The nanobody covered a surface of Listeria dUTPase where hydrophobic helical side chains lay between acidic residues and loops with exposed backbone. Every structure here was computed, and every verdict on binding is a prediction from a modeled interface, not a measurement.

Target sequence: MNIEKMLEIQTQVDAKIMEKVDIDKPLLQNNLKLALQVEIAEFANELQSFKHWKHNKVIDDAKVKDELADCIAFALALINHYDIGNLNTELMLNTSEAESENKDSEITYSLLESLRISSDIWGQDDVVNILLILLNLAKNTLHFTEEEIEKAYMAKAKINMERQEEGY

Starting nanobody: EVQLVESGGGLVQPGGSLTLSCAASGFTFDRYVLAWYRQAPGKKRELVAGVINEVVTNYMDSVKGRFTISRDNAKNSVYLQMNSLRAEDTAVYYCAAIALVKVGPDSEYWGQGTLVTVSS

Co-folded model of the target and the binder:
Amino acid sequence: MNIEKMLEIQTQVDAKIMEKVDIDKPLLQNNLKLALQVEIAEFANELQSFKHWKHNKVIDDAKVKDELADCIAFALALINHYDIGNLNTELMLNTSEAESENKDSEITYSLLESLRISSDIWGQDDVVNILLILLNLAKNTLHFTEEEIEKAYMAKAKINMERQEEGY
Amino acid sequence: EVQLVESGGGLVQPGGSLTLSCAASGFTFDRYVLAWYRQAPGKKRELVAGVINEVVTNYMDSVKGRFTISRDNAKNSVYLQMNSLRAEDTAVYYCAAIALVKVGPDSEYWGQGTLVTVSS
């Protein structure tokens, strides 16, 4: 998975969006923070880990990957928006599965921590932390390959670029 | 000023346990990956375990299930619990703090190391 390439692509998407938008930087930052929180919640809703009252849950992997891609897109947009430094990508890709007796508990804990950080973002490294939690969850708990995650993001980025070219 | 001070190394028999400690000061803990590396004589330094944030840990394959990394924010410390020790675990163990985002000239801090010897 090439995070540097994904950041470059996200820069292109955001630049296209900003051609038609007049917004000051503090408001844009807050909008991106809220958008990330919304997408984390939508991702949680598709994973259904917190829905203890439901029996025979049906998980749609395509929708899960689509919501994950939205989370990644807004995280990358925020990382680019802060533009303070370069990511240490080697550390971001070398994660290992934690031992867990309950997959739903692992999902719920990871997403609660993501939401906690997202509500109190102070800089670029907070967003990088959120991205790391989401990627670790996708790889080591949901067992998505890096190729699947990257493809889901690239598909989302392509759709977002097409929407801007069409006047969305 | 960043300072990393390891302790807890020593001589232990195969199958035994040790807890390594690293006291850190002079930086914001949540901005860094805290990690343990080791280096045996004539070998490359290798990552043993890292705690990237409150949720994400990383372990080398040969220590998974035997070693546990943890952080204690109240004591500004990181720990490596080493169980079921083997002769191949003999090495100098280093505590490290590695930045997630590289800003300016400094992205890594290292301790001086603590020796672990696993021998009958």

Numbering runs sequentially along each chain, without an antibody scheme. Each candidate carried substitutions in the template, the best nanobody up to that point.

## Candidate 1: E54R, A99R

Together, E54R and A99R were predicted to improve binding, and both entered the template. In CDR2, E54 had only grazed target E113, whereas R54 formed a salt bridge with it, despite lying near target R116. In CDR3, R99 traded a backbone hydrogen bond to target N88 for a salt bridge with target D125, while binder R31 lost its bridges. Better charge matching may explain the gain.

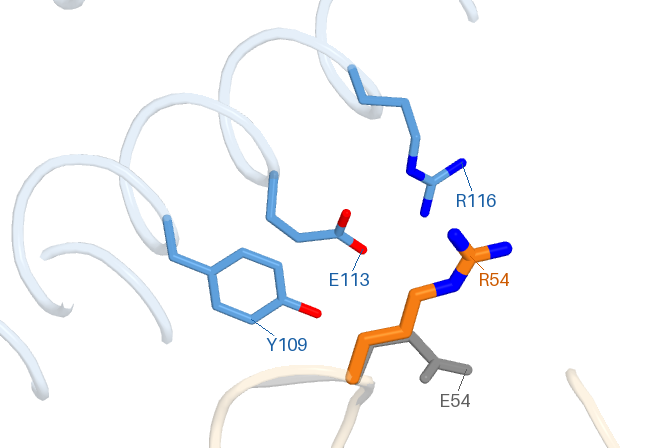
E54R beside target Y109, E113 and R116, with the old side chain gray, the new one orange and target residues blue. Throughout, dashed lines are the polar contacts of just the one model drawn; some don't hold up in repeat predictions, and the text doesn't count them.

## Candidate 2: V33W, R99Y

V33W with R99Y gave a poorer predicted binder. In CDR1, tryptophan rested against target L91 as valine had. Y99 reduced the salt bridge with target D125 to a hydrogen bond and packing, and binder R54 lost its bridge too. Binder R31 regained its bridges, apparently without compensating.

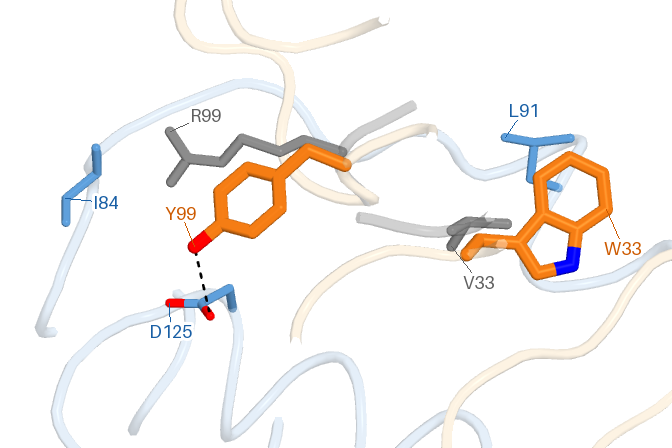
R99Y and V33W with target I84, L91 and D125.

## Candidate 3: V55K, L100N

V55K and L100N were expected to hurt greatly. K55 in CDR2 gained a salt bridge to target E106 but left target I133. N100 in CDR3 kept the backbone bond to target N88 and hydrogen-bonded to target N129, yet lost target L91 and L132. The new polar contacts seemed a poor exchange for hydrophobic packing.

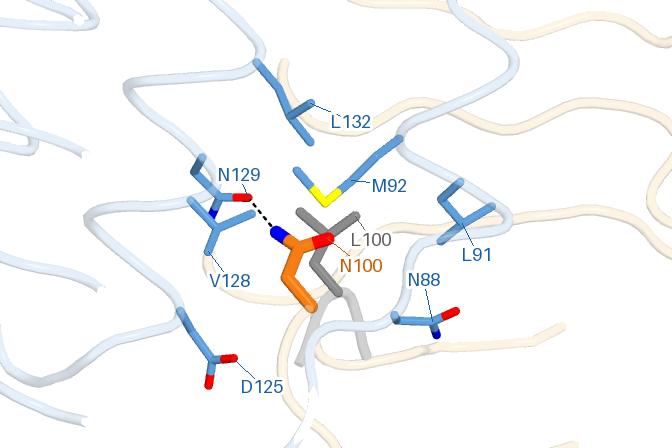
L100N among target N88, L91, V128, N129 and L132.

## Candidate 4: I52N, R99K

A much poorer predicted binder came from I52N and R99K. In CDR2, I52 had brushed target L91 and L132; N52 hydrogen-bonded to target N129, while binder N53 lost that bond. K99 remained positive but no longer bridged to target D125, suggesting that arginine's reach and shape mattered beyond its charge.

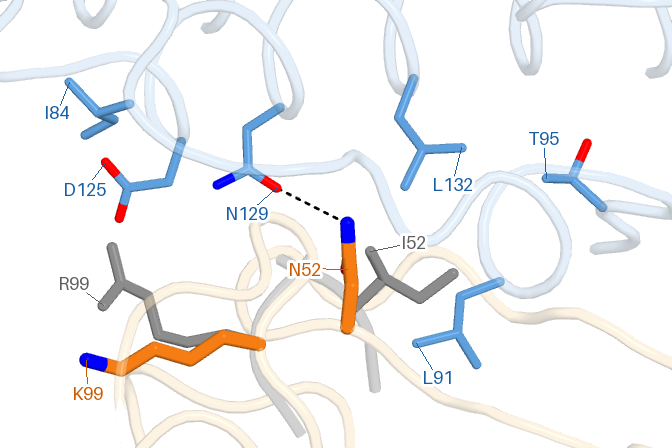
I52N and R99K near target L91, D125, N129 and L132.

## Candidate 5: L100T, K102S

L100T plus K102S was predicted to impair binding. Both CDR3 positions kept their backbone bonds to the target loop. T100 added hydrogen bonds to target D125 but withdrew from target L91 and L132, and S102 stopped leaning on target N88. The shorter side chains probably covered too little surface.

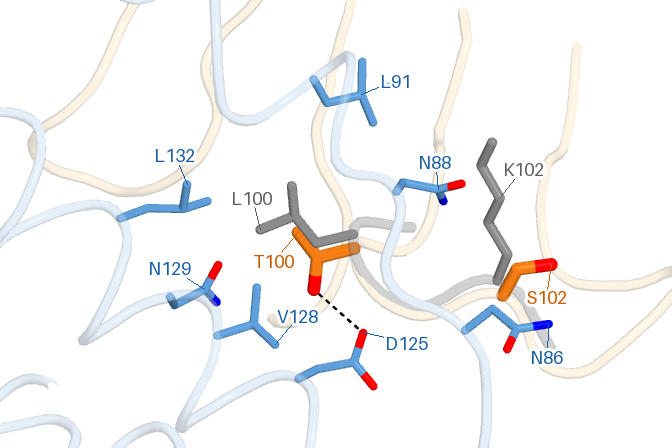
L100T and K102S with target N86, N88, L91, D125 and L132.

## Candidate 6: Y59Q, V103M

Y59Q and V103M were expected to help and were carried forward. Q59 in CDR2 retained the backbone hydrogen bond to target S96, and M103 in CDR3 lay against target I84 like valine before it. Flexible methionine might fit there more closely, but the unchanged contacts did not explain the gain.

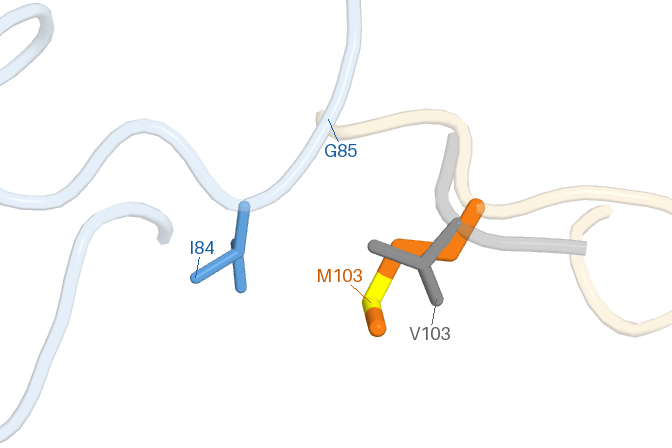
V103M beside target I84 and G85.

## Candidate 7: Q59Y, K102R

The reversion Q59Y, paired with K102R, made a poorer predicted binder. Backbone bonds to target S96 and N86 survived, but R102 lacked lysine's packing against target N88. Either that loss or the returning tyrosine could have been responsible.

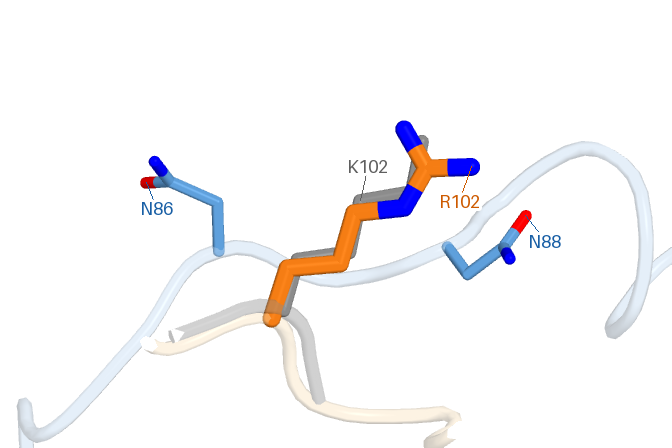
K102R next to target N86 and N88.

## Candidate 8: N58S, R99S

N58S and R99S were expected to hurt. In CDR2, N58 had hydrogen-bonded to the backbone of target N94 and touched target T95; serine scarcely reached that loop. S99 made a backbone bond to target N88 but could not form the salt bridge with target D125. Binder L100 also lost target L91.

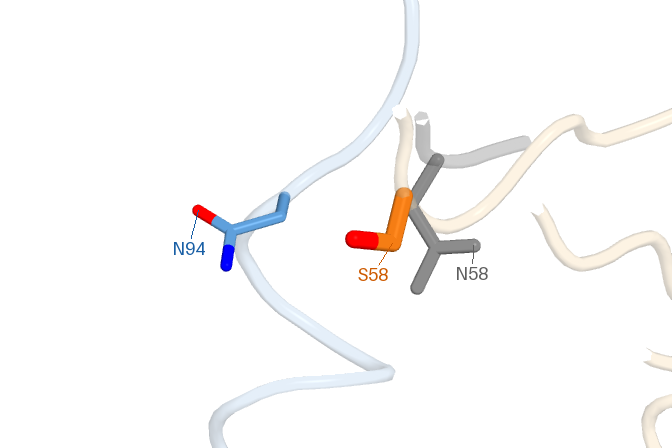
N58S near target N94, with the old binder overlaid on the new pose.

## Candidate 9: R54E, K102L

Combining R54E with K102L was predicted to impair binding. L102 preserved lysine's contacts and added target L87. E54 still touched target E113, but now set one acid against another. Repulsion was a plausible cost, although removing the charge at binder position 102 may also have contributed.

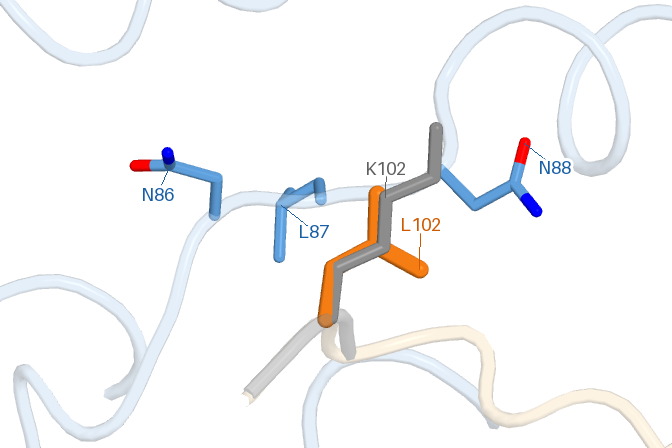
K102L alongside target N86, L87 and N88.

## Candidate 10: V56W, K102L

With V56W and K102L, the nanobody was a far poorer predicted binder. V56 in CDR2 had nestled among target T95, L132, I133 and N136. Tryptophan kept only the last of these, reaching target A98, L137 and N140 instead. Since L102 retained lysine's contacts, the ring's bulk was the likelier problem, though it was not tested alone.

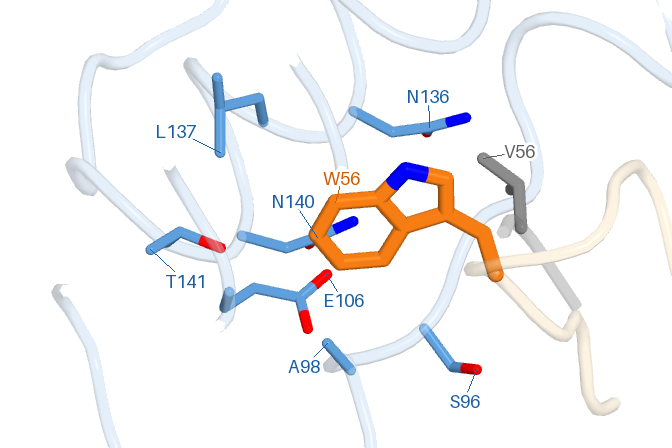
V56W among target A98, N136, L137 and N140.

## Candidate 11: I98Y, R99W

I98Y and R99W were expected to hurt severely. In the template's CDR3, I98 touched target L91 and R99 bridged to target D125. Adjacent aromatic rings may have crowded this region, but the candidate could not be placed reliably on the target, so its contacts remained unknown.

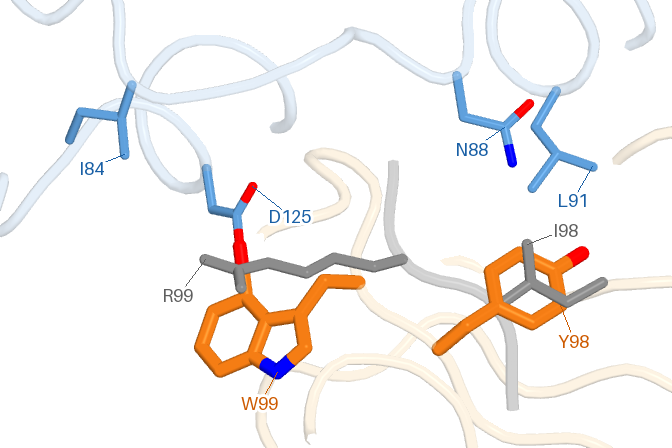
R99W and I98Y with target N88, L91 and D125.

## Candidate 12: I52L, N58K

I52L and N58K produced a better predicted binder, which became the template. L52 kept the contact with target L132, while K58 paired backbone to backbone with target N94 and packed against it. Binder V56 gained a backbone hydrogen bond to target S96, and binder L100 reached target M92. The benefit may have come from closer seating along the loop, since the lysine formed no salt bridge.

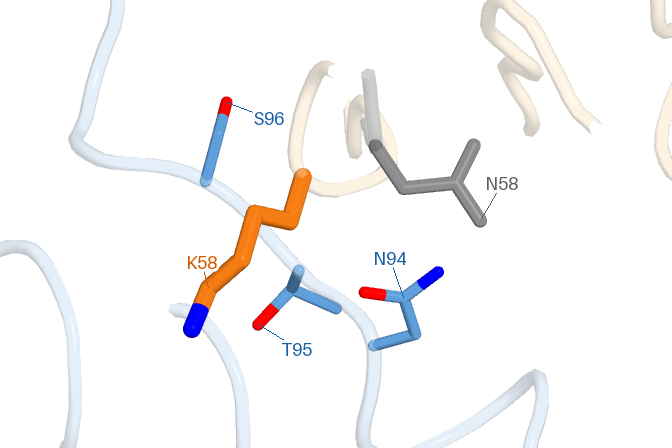
N58K beside target N94, T95 and S96, with the old binder overlaid on the new pose.

## Candidate 13: V55L, R99P

V55L with R99P was predicted to impair binding sharply. In this template, V55 sat among target T95, L132, I133 and N136. The longer leucine shifted toward target S110 and E113, and binder L52 lost target L132. P99 gave up the salt bridge to target D125, and its ring may also have constrained CDR3.

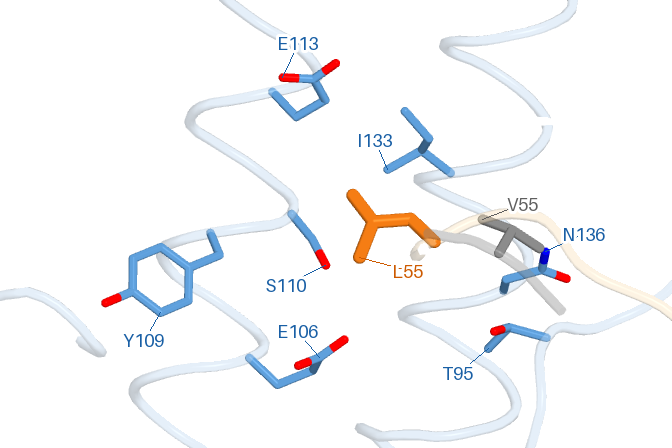
V55L among target T95, S110, E113, I133 and N136.

## Candidate 14: R54F, V55Y

R54F and V55Y yielded a much poorer predicted binder. R54 had bridged to target E106 in this template, whereas F54 found no stable partner. Y55 left valine's site for target Y109 and E113, and binder V56 lost its backbone pairing with target S96. Lost charge and excess bulk could both have contributed.

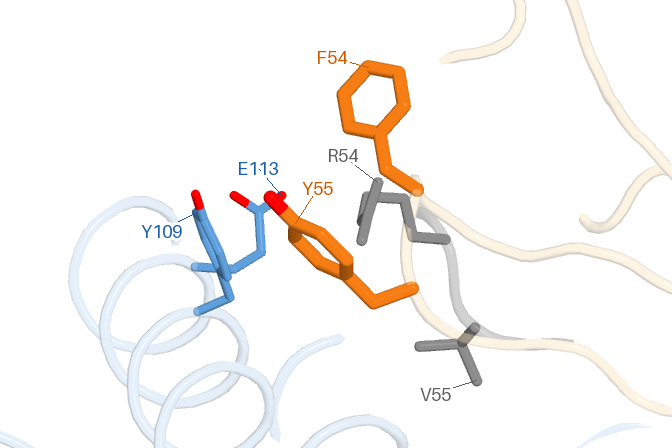
V55Y and R54F near target Y109 and E113, with the old binder overlaid on the new pose.

## Candidate 15: N53Y, K58N

N53Y and K58N left predicted binding essentially unchanged, so the template stayed. Y53 in CDR2 kept target I133 and added target E113, I117 and N129. N58 held the backbone pairing with target N94 and spread onto target T95 and S96. The extra contacts brought no evident benefit, although opposing effects could have canceled.

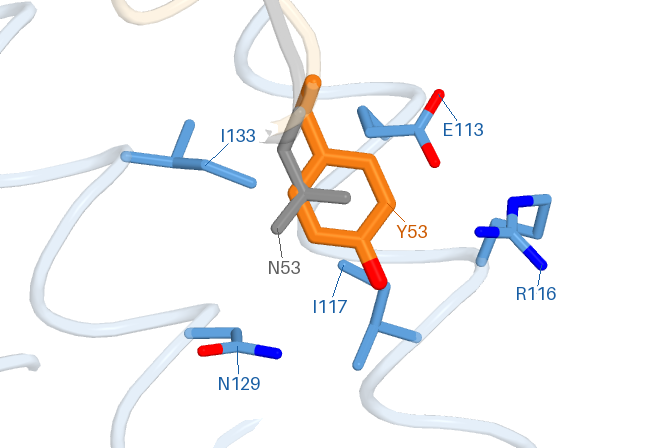
N53Y among target E113, I117, N129 and I133.

## Candidate 16: L100T, V101I

L100T and V101I were expected to hurt substantially. I101 in CDR3 kept valine's partners and added target L87, but T100 lost target L91 and M92, and CDR2 shed some packing. As with the earlier replacements of binder L100, reduced hydrophobic coverage was a plausible cause.

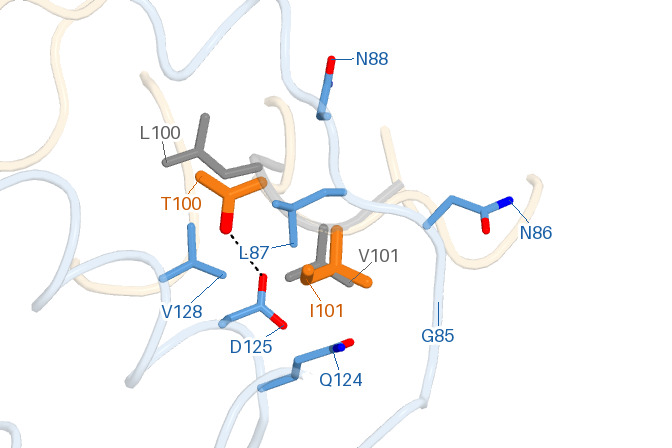
V101I and L100T with target L87, N88, D125 and V128.

## The overall best design

Candidate 12 was the best, a far better predicted binder than the start. It carried I52L, E54R, N58K, Y59Q, A99R and V103M.

Final sequence: EVQLVESGGGLVQPGGSLTLSCAASGFTFDRYVLAWYRQAPGKKRELVAGVLNRVVTKQMDSVKGRFTISRDNAKNSVYLQMNSLRAEDTAVYYCAAIRLVKMGPDSEYWGQGTLVTVSS

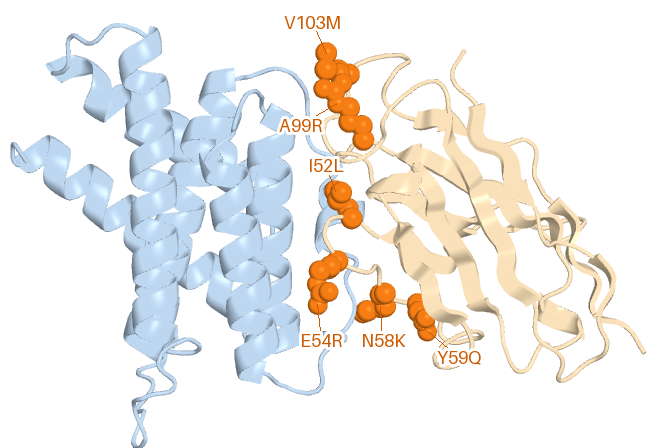
The final complex, with the target pale blue, the binder pale orange and side chains that differ from the start as orange spheres.

## What the predictions favored

Substitutions came in pairs, so preferences at single positions are inferences. The predictions favored aliphatic side chains over the target's hydrophobic surface: binder I98 and L100 on target L91, binder V101 on target V128, binder L52 and a compact V55 around target L132, and binder M103 on target I84.

At the acidic edges they favored arginine, with binder R99 facing target D125 and binder R54 near target E106 or E113. Binder V56, K58, L100 and K102 secured the loops through backbone bonds to target S96, N94, N88 and N86, respectively.

The predictions argued against enlarging binder V55 or V56, making binder position 52 or 100 polar, or replacing binder R54, R99 or K102. Every candidate that did so was a poorer predicted binder, even when it gained new contacts.